An arginine on a short stretch of helix, next to a tryptophan, stands out in this site on bacterial purine nucleoside phosphorylase, a surface built largely from loops. Facing it is a 93-residue helical minibinder.

Target sequence: MSNFFIPEWPAPSHIKSIQTLRSGGKSKGVYNSFNIATHVNDDINVVHMNRELLNQHLPSRPFWLNQTHGNNAIELPSSLLNADASYTKDKNVVCVVQTADCLPLLVTNKEGTAVAAIHAGWRGLLNGVIENTLHKMNLPSHELLVWLGPAISQKHFEVGNEVKLSFCEKHHEAEKAFQSVSNQKWLADIYMLAKIRLHAYGVTEIYGASMTNDYCTYAQHEDYFSYRRDGETGRMASLIWIES

Starting binder: QFDFDNFTREQLIQALEQALQQLDQAEEIDPELSREVDQLIQAVVRFVEDAGDPEIQQALYRILGLDDGYGFGNDTPEERIRLIQRVLAALRR

This is the structural model for those sequences.
Amino acid sequence: MSNFFIPEWPAPSHIKSIQTLRSGGKSKGVYNSFNIATHVNDDINVVHMNRELLNQHLPSRPFWLNQTHGNNAIELPSSLLNADASYTKDKNVVCVVQTADCLPLLVTNKEGTAVAAIHAGWRGLLNGVIENTLHKMNLPSHELLVWLGPAISQKHFEVGNEVKLSFCEKHHEAEKAFQSVSNQKWLADIYMLAKIRLHAYGVTEIYGASMTNDYCTYAQHEDYFSYRRDGETGRMASLIWIES
Amino acid sequence: QFDFDNFTREQLIQALEQALQQLDQAEEIDPELSREVDQLIQAVVRFVEDAGDPEIQQALYRILGLDDGYGFGNDTPEERIRLIQRVLAALRR
């Protein structure tokens, strides 16, 4: 079926973006079928075929990142790719992040002069990957538009007590993002945690996914890869660029 | 608390080994120890990047990218110990 969908958000028309789905590729088995990640145990030749299918819709090859759950954001183009976010003001330079449950964010501004892609698992989110990326973009916060992509929903995102305590120590408001399940286990709302950080930075124009089941990577198994659901699995990509 | 960016390779190894000892004594993961370990692991990533050793860089990327227990905040002390041991093994190459 379709390999991807186009995010629906009020970005300027020259800002292009893509969210990949799990279908329509060449991968087999647990990676069935549109895996774009080379760092998992899929057949590398098949992954490259899938990336070429994606490239047909892009102005250039994306700058794929070595994501390590850190808070580093890099300006593209770059020969250094160890980061969890990338941004650019250059036309036809494609920012990309890879996920299977972690939160992807796409960012632009109202004038459409810059773009970013951010990988926000709970560690990167806690340690400021969003704020670091937005700071480096160096644009007024009220001019920013953010699209939140498919991620694991609160219903399926069990975390330990250390996660809850860490977030709540930084922002008391984060208490609302955690629901007790059992002794020392919590269900975390990664969308609410991200929105708390975005609001504190001064961003109010936030679009895309939320706690709805339609974007839950765990629940929507026909559309999305999910590490929490399946373990060994593929990755989706979230992509953004400025079209010339 | 700690500024690990000025640590030598041996200081990073020693700090990770000390974290293993603390985790081995724990039934649950202390949040402050968890933050320290996370900062150490990211300092190792930056150290290896600065050293320009692509084999170690790829080993760390695989360890951290494949182990979504690290990314999902639901690991046990035993799982955290295994992660640190794999990082140490990569760093000692």

All structures and binding outcomes here are computed, not measured. The binder presents helices 2 and 3 and the long loop that follows, with its Asp38 and Tyr70 meeting that arginine, target Arg123. Each mutant is made from the best binder so far, the incumbent, and compared with it.

Glu49Trp replaces a helix 2 glutamate that rests against target Asn82. With this replacement, the binder may well bind far less avidly, by the prediction, and the starting design stays. No reliable pose emerges, so contacts cannot explain the loss, though the indole may simply be too bulky here.

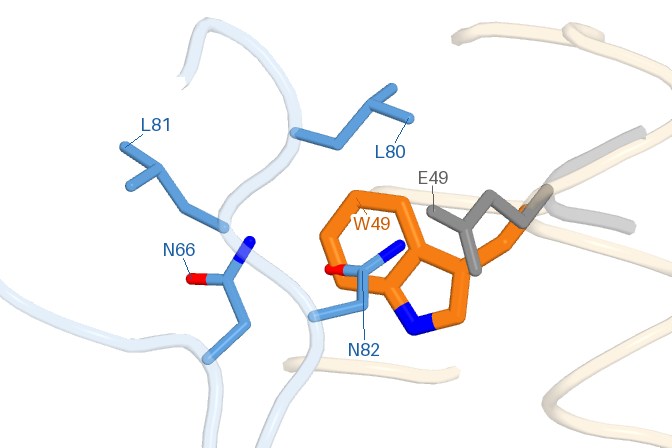
Glu49Trp laid onto the earlier pose near target Asn66, Leu80, Leu81 and Asn82, with the old side chain gray, the new one orange and target residues blue. Here and below, any dashes link polar atoms that lie close in one sampled model; the discussion ignores those that don't recur across predictions.

Leu64Val shortens a helix 3 side chain lying against target Thr68. The computed call on binding is favorable, and this mutant becomes the incumbent. Valine keeps the Thr68 contact, while binder Val45 and Glu49 gain contacts with target Asn82. The smaller residue probably lets the helices settle closer to that target loop.

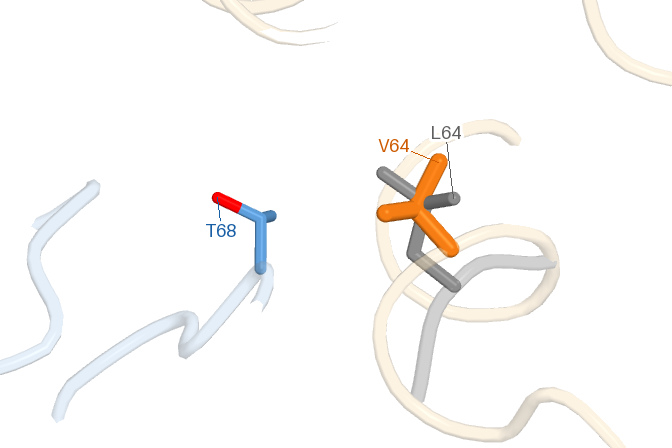
Leu64Val beside target Thr68.

Gly73Ala adds a methyl group in the binder's long loop, where the glycine makes a main-chain hydrogen bond with target Gly160. Of the two designs, the better predicted binder is the incumbent, by far. The mutant cannot be placed with confidence. My guess is that this close backbone approach needs glycine's small size or conformational freedom.

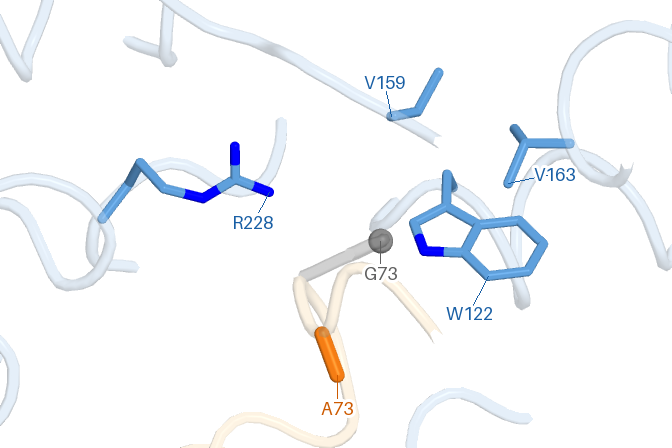
Gly73Ala among target Trp122, Val159, Val163 and Arg228.

Tyr61Phe/Phe72Ser alters two aromatics. On helix 3, Tyr61 lies against target His39, Asn66 and Gln67 and hydrogen-bonds to His39 and the Leu65 backbone. In the loop, Phe72 contacts target Asp101, Cys102 and Tyr227, its backbone bonding to Arg228. What the pair does to modelled binding is strengthen it, and both replacements carry forward. Phe61 keeps the ring contacts, Ser72 keeps the backbone bond, and binder Asn74 picks up target Glu158 and Val159. The hydroxyl at 61 and the ring at 72 seem dispensable, but neither replacement can take the credit alone.

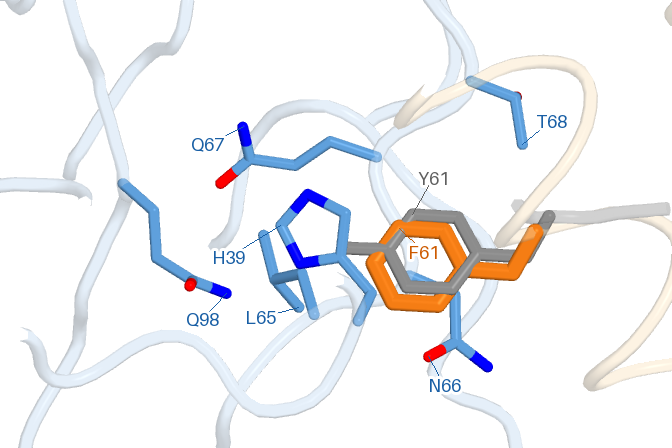
Tyr61Phe with target His39, Leu65, Asn66, Gln67, Thr68 and Gln98.

Gln57Asn trims a helix 3 amide that only grazes target Asn82. This replacement is predicted to strengthen binding and joins the incumbent. Asn57 now hydrogen-bonds to Asn82, as does the backbone of binder Val45, while binder Glu49 trades a bond to Asn82 for one to the target's Leu81 backbone. The shorter amide apparently fits this polar network better.

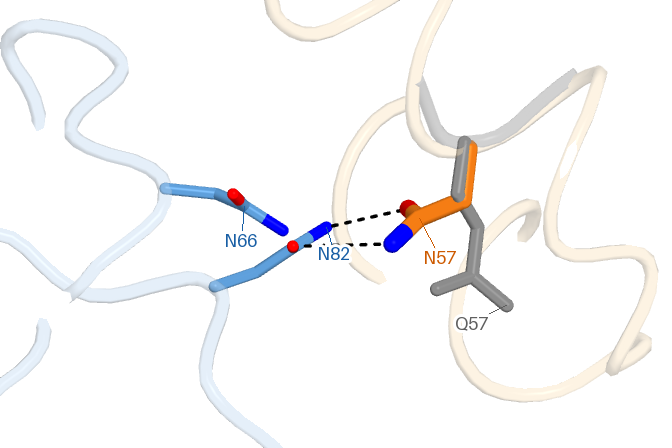
Gln57Asn near target Asn66 and Asn82.

Ile84Val changes a helix 4 residue with no lasting target contact. With it, the binder is expected to bind about as before, so the incumbent stays. Valine is equally out of reach, which probably explains the indifference.

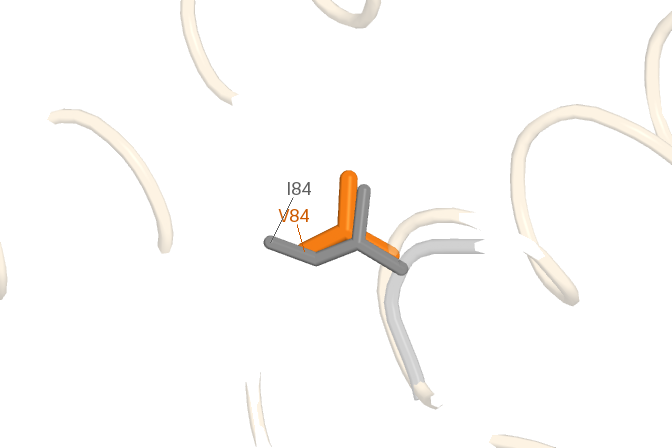
Ile84Val, with no target residue close enough to draw.

Asp30Thr/Gly71Ala changes two loop residues: Asp30 makes no persistent target contact, and Gly71 brushes target His69 and Trp122. Evaluated computationally, the pair is neutral and is not kept. Thr30 stays unengaged, while Ala71 leans on His69 and bonds to Trp122 through its backbone. Binder Asp67, however, lets go of target His69 and Tyr227, so gains and losses may cancel.

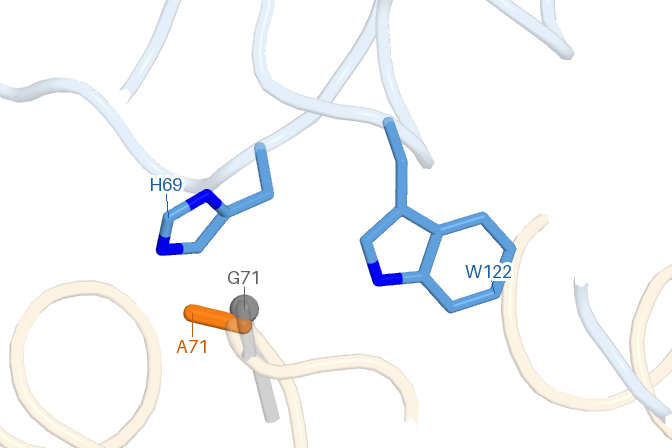
Gly71Ala from the double mutant, beside target His69 and Trp122.

Glu28Asn removes a charge from a loop residue that skims target Asn161 and Gln184. Between incumbent and mutant, neither is the better predicted binder, and Glu28 stays. Asn28 only grazes Gln184, so the position seems too peripheral to matter much.

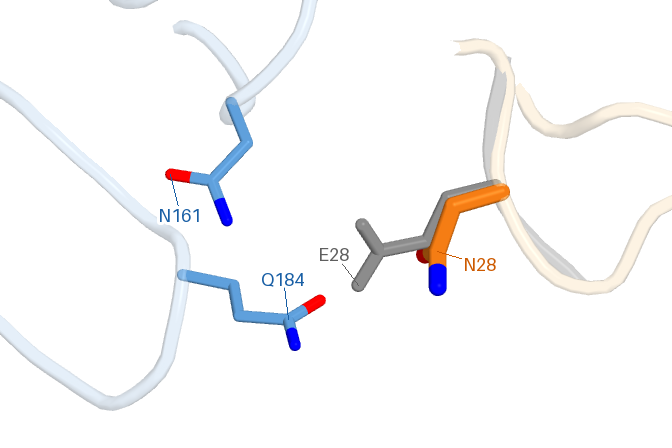
Glu28Asn near target Asn161 and Gln184.

Arg35Gln/Asp68Pro replaces a helix 2 arginine salt-bridged to target Glu169 and a loop aspartate resting on target Tyr227. What this does to computed binding is weaken it greatly, and the pair is dropped. Gln35 has no steady partner. Pro68 still touches Tyr227, but binder Asp67 loses its hold on target His69 and Tyr227. The missing salt bridge, a loop constrained by proline, or both could be responsible.

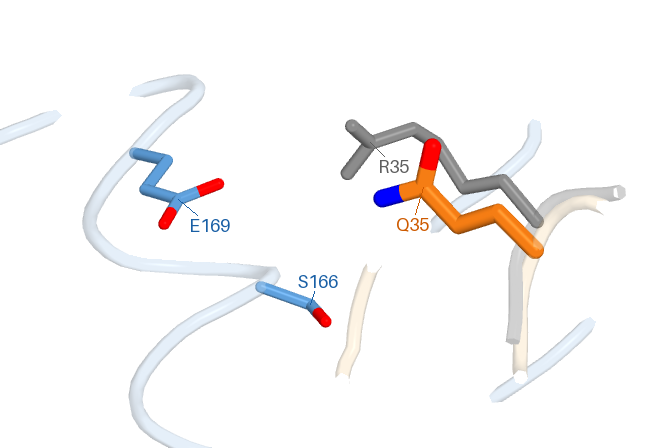
Arg35Gln with target Ser166 and Glu169.

Ser34His/Phe61Asn involves the helix 2 serine that hydrogen-bonds to target Glu162 and the helix 3 ring lying on target His39, Asn66 and Gln67. Together these replacements sharply weaken predicted binding, and the incumbent stands. His34 touches Glu162 without the hydrogen bond. Asn61 keeps Asn66 and bonds to target Asn82, but leaves His39 and Gln67. Losing the ring's broad surface is a plausible cost, though it cannot be separated from the change at 34.

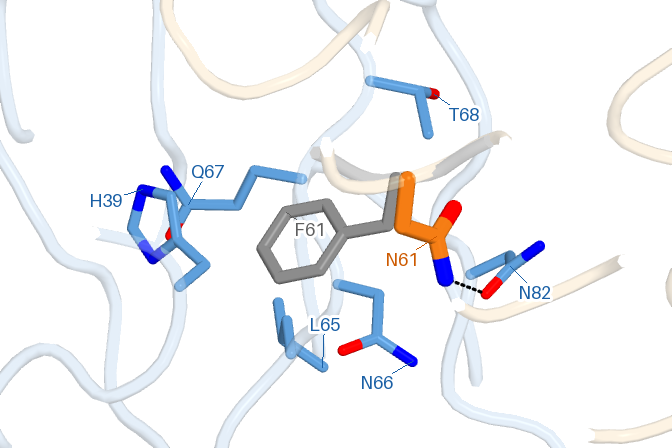
Phe61Asn among target His39, Leu65, Asn66, Gln67, Thr68 and Asn82.

Gly71Ala now comes alone, at the loop glycine lightly touching target His69 and Trp122. With it, the modelled binder may well bind just as before, and glycine is retained. Alanine again engages both residues while binder Asp67 again loses its contacts, which ties that exchange to the alanine rather than to Asp30Thr.

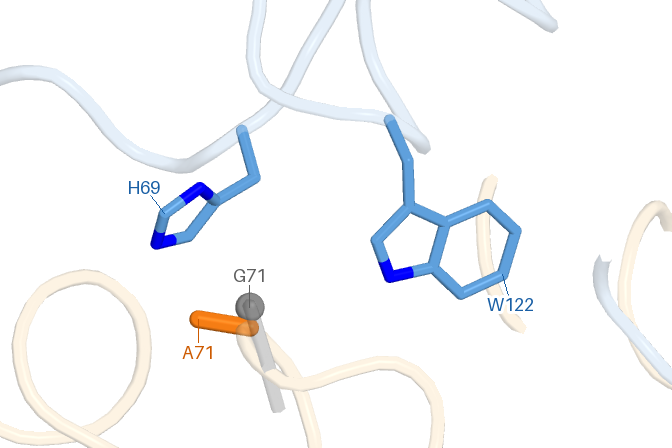
Gly71Ala as a single replacement, beside target His69 and Trp122.

Asn74Thr replaces a loop amide that hydrogen-bonds to target Glu158 and Lys185. The predicted effect on binding is neutral, and the incumbent is unchanged. Threonine loses those bonds, but binder Asp75 gains a salt bridge to target Arg123. That may compensate, or the original bonds may be worth little in competition with water.

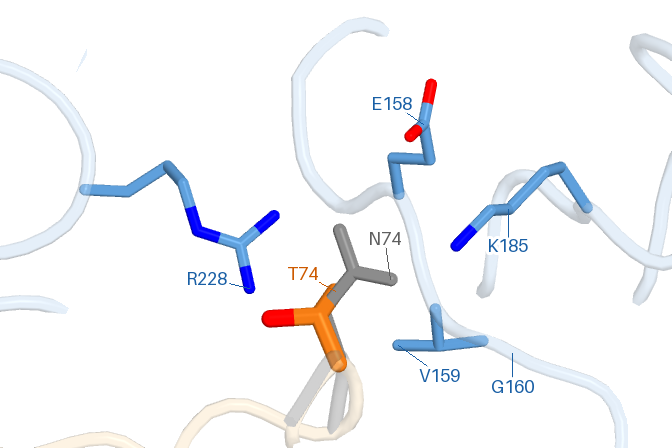
Asn74Thr with target Glu158, Val159, Gly160, Lys185 and Arg228.

Tyr70Asn removes a loop ring that sits against target His69 and Arg123, at a position whose backbone also bonds to Arg123. Of the two, the incumbent is the better computed binder and is kept. Asn70 turns to target Trp122 and Arg228, and farther off binder Ser34 loses its bond to target Glu162. The ring may help seat the binder as a whole.

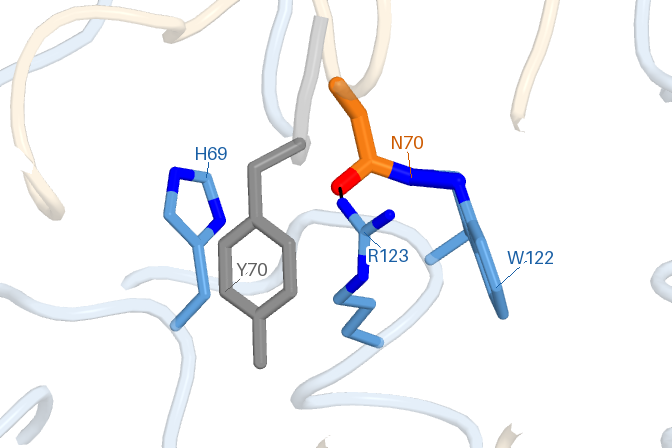
Tyr70Asn, with the old binder laid onto the new pose, near target His69, Trp122 and Arg123.

Tyr70Lys puts a flexible cation in place of the same ring on target His69 and Arg123. Its predicted effect is to weaken binding severely, and it is discarded. The pose shifts, leaving Lys70 against target Tyr227 instead. Repulsion from Arg123 plausibly compounds the loss of the ring.

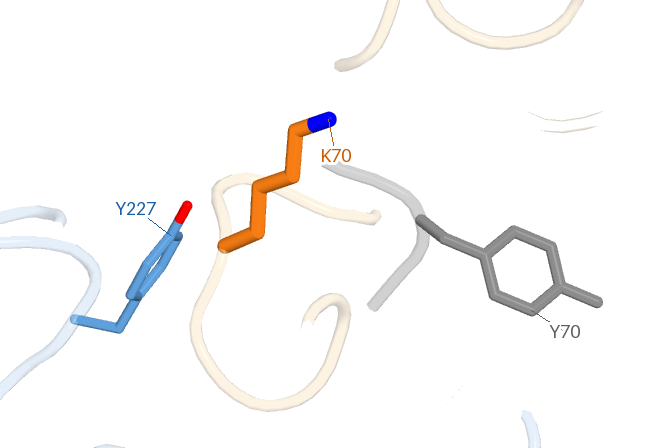
Tyr70Lys, with the old binder laid onto the new pose, beside target Tyr227.

Tyr70Glu brings the opposite charge to the tyrosine's place beside target His69 and Arg123. This replacement weakens modelled binding, so tyrosine stays. Glu70 is well connected, hydrogen-bonding to target His69, Trp122 and Arg123, yet binder Pro31 slips off target Leu165 and Ser166. Partly burying a carboxylate may cost more than those bonds repay. Taken with asparagine and lysine, this suggests that the site prefers an aromatic face.

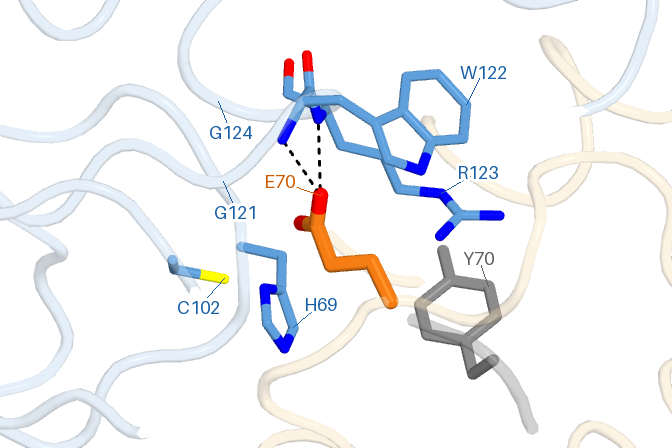
Tyr70Glu, with the old binder laid onto the new pose, among target His69, Cys102, Gly121, Trp122, Arg123 and Gly124.

Glu28Phe/Gly65Asp changes the loop glutamate at the edge of target Asn161 and Gln184, and a helix 3 glycine in glancing contact with target His39, Gln67, Thr68 and His69. With both, the binder is expected to bind less avidly, and neither is kept. Phe28 finds no stable partner, whereas Asp65 hydrogen-bonds to both histidines and forms a salt bridge with target Arg235. Meanwhile binder Ile29 and Pro31 lose contacts along the target's Glu162 helix. Gains on one side may come at the other's expense, but either replacement could be at fault.

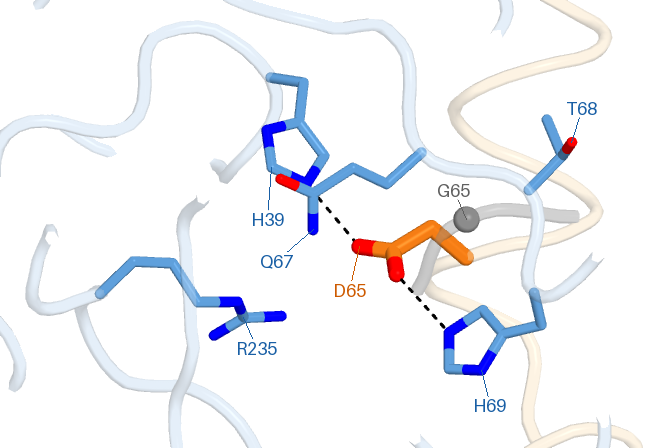
Gly65Asp with target His39, Gln67, Thr68, His69 and Arg235.

The best design overall is Gln57Asn/Tyr61Phe/Leu64Val/Phe72Ser, which has a confidently modelled interface and is predicted to bind far better than the start.

Final binder: QFDFDNFTREQLIQALEQALQQLDQAEEIDPELSREVDQLIQAVVRFVEDAGDPEINQALFRIVGLDDGYGSGNDTPEERIRLIQRVLAALRR

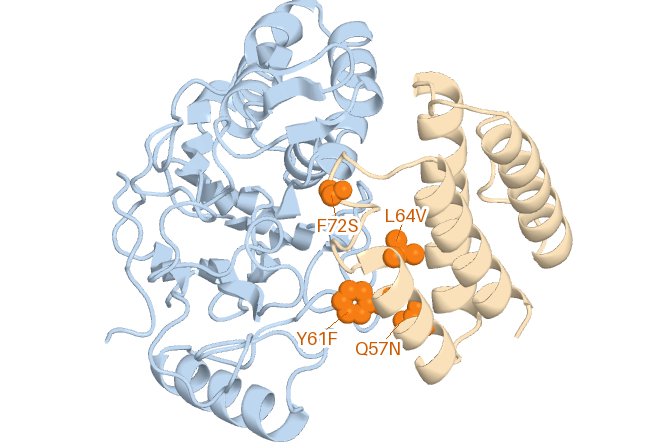
The whole final complex, with the target pale blue, the binder pale orange and side chains that differ from the start as orange spheres.

Against this target, the predictions favor a compact face on binder helix 3: a short amide at 57 for target Asn82, a phenyl ring at 61 for target His39, Asn66 and Gln67, and valine at 64 for target Thr68. On helix 2, the favored design keeps Ser34, Arg35 and Asp38 as polar partners for target Glu162, Glu169 and Arg123, respectively, though none is tested alone. In the long loop, the predictions favor tyrosine at 70 against target His69 and Arg123 and glycine at 73 against target Gly160, while serine suffices at 72, where the backbone makes the bond.

They argue against tryptophan at binder position 49, even a methyl group at 73, and a small polar or charged residue at 70. The paired changes at 35 and 68, 34 and 61, and 28 and 65 are also disfavored, and modest changes at peripheral positions 28, 30 and 84 offer little. New hydrogen bonds at one spot bring no assured gain in predicted binding when contacts elsewhere give way.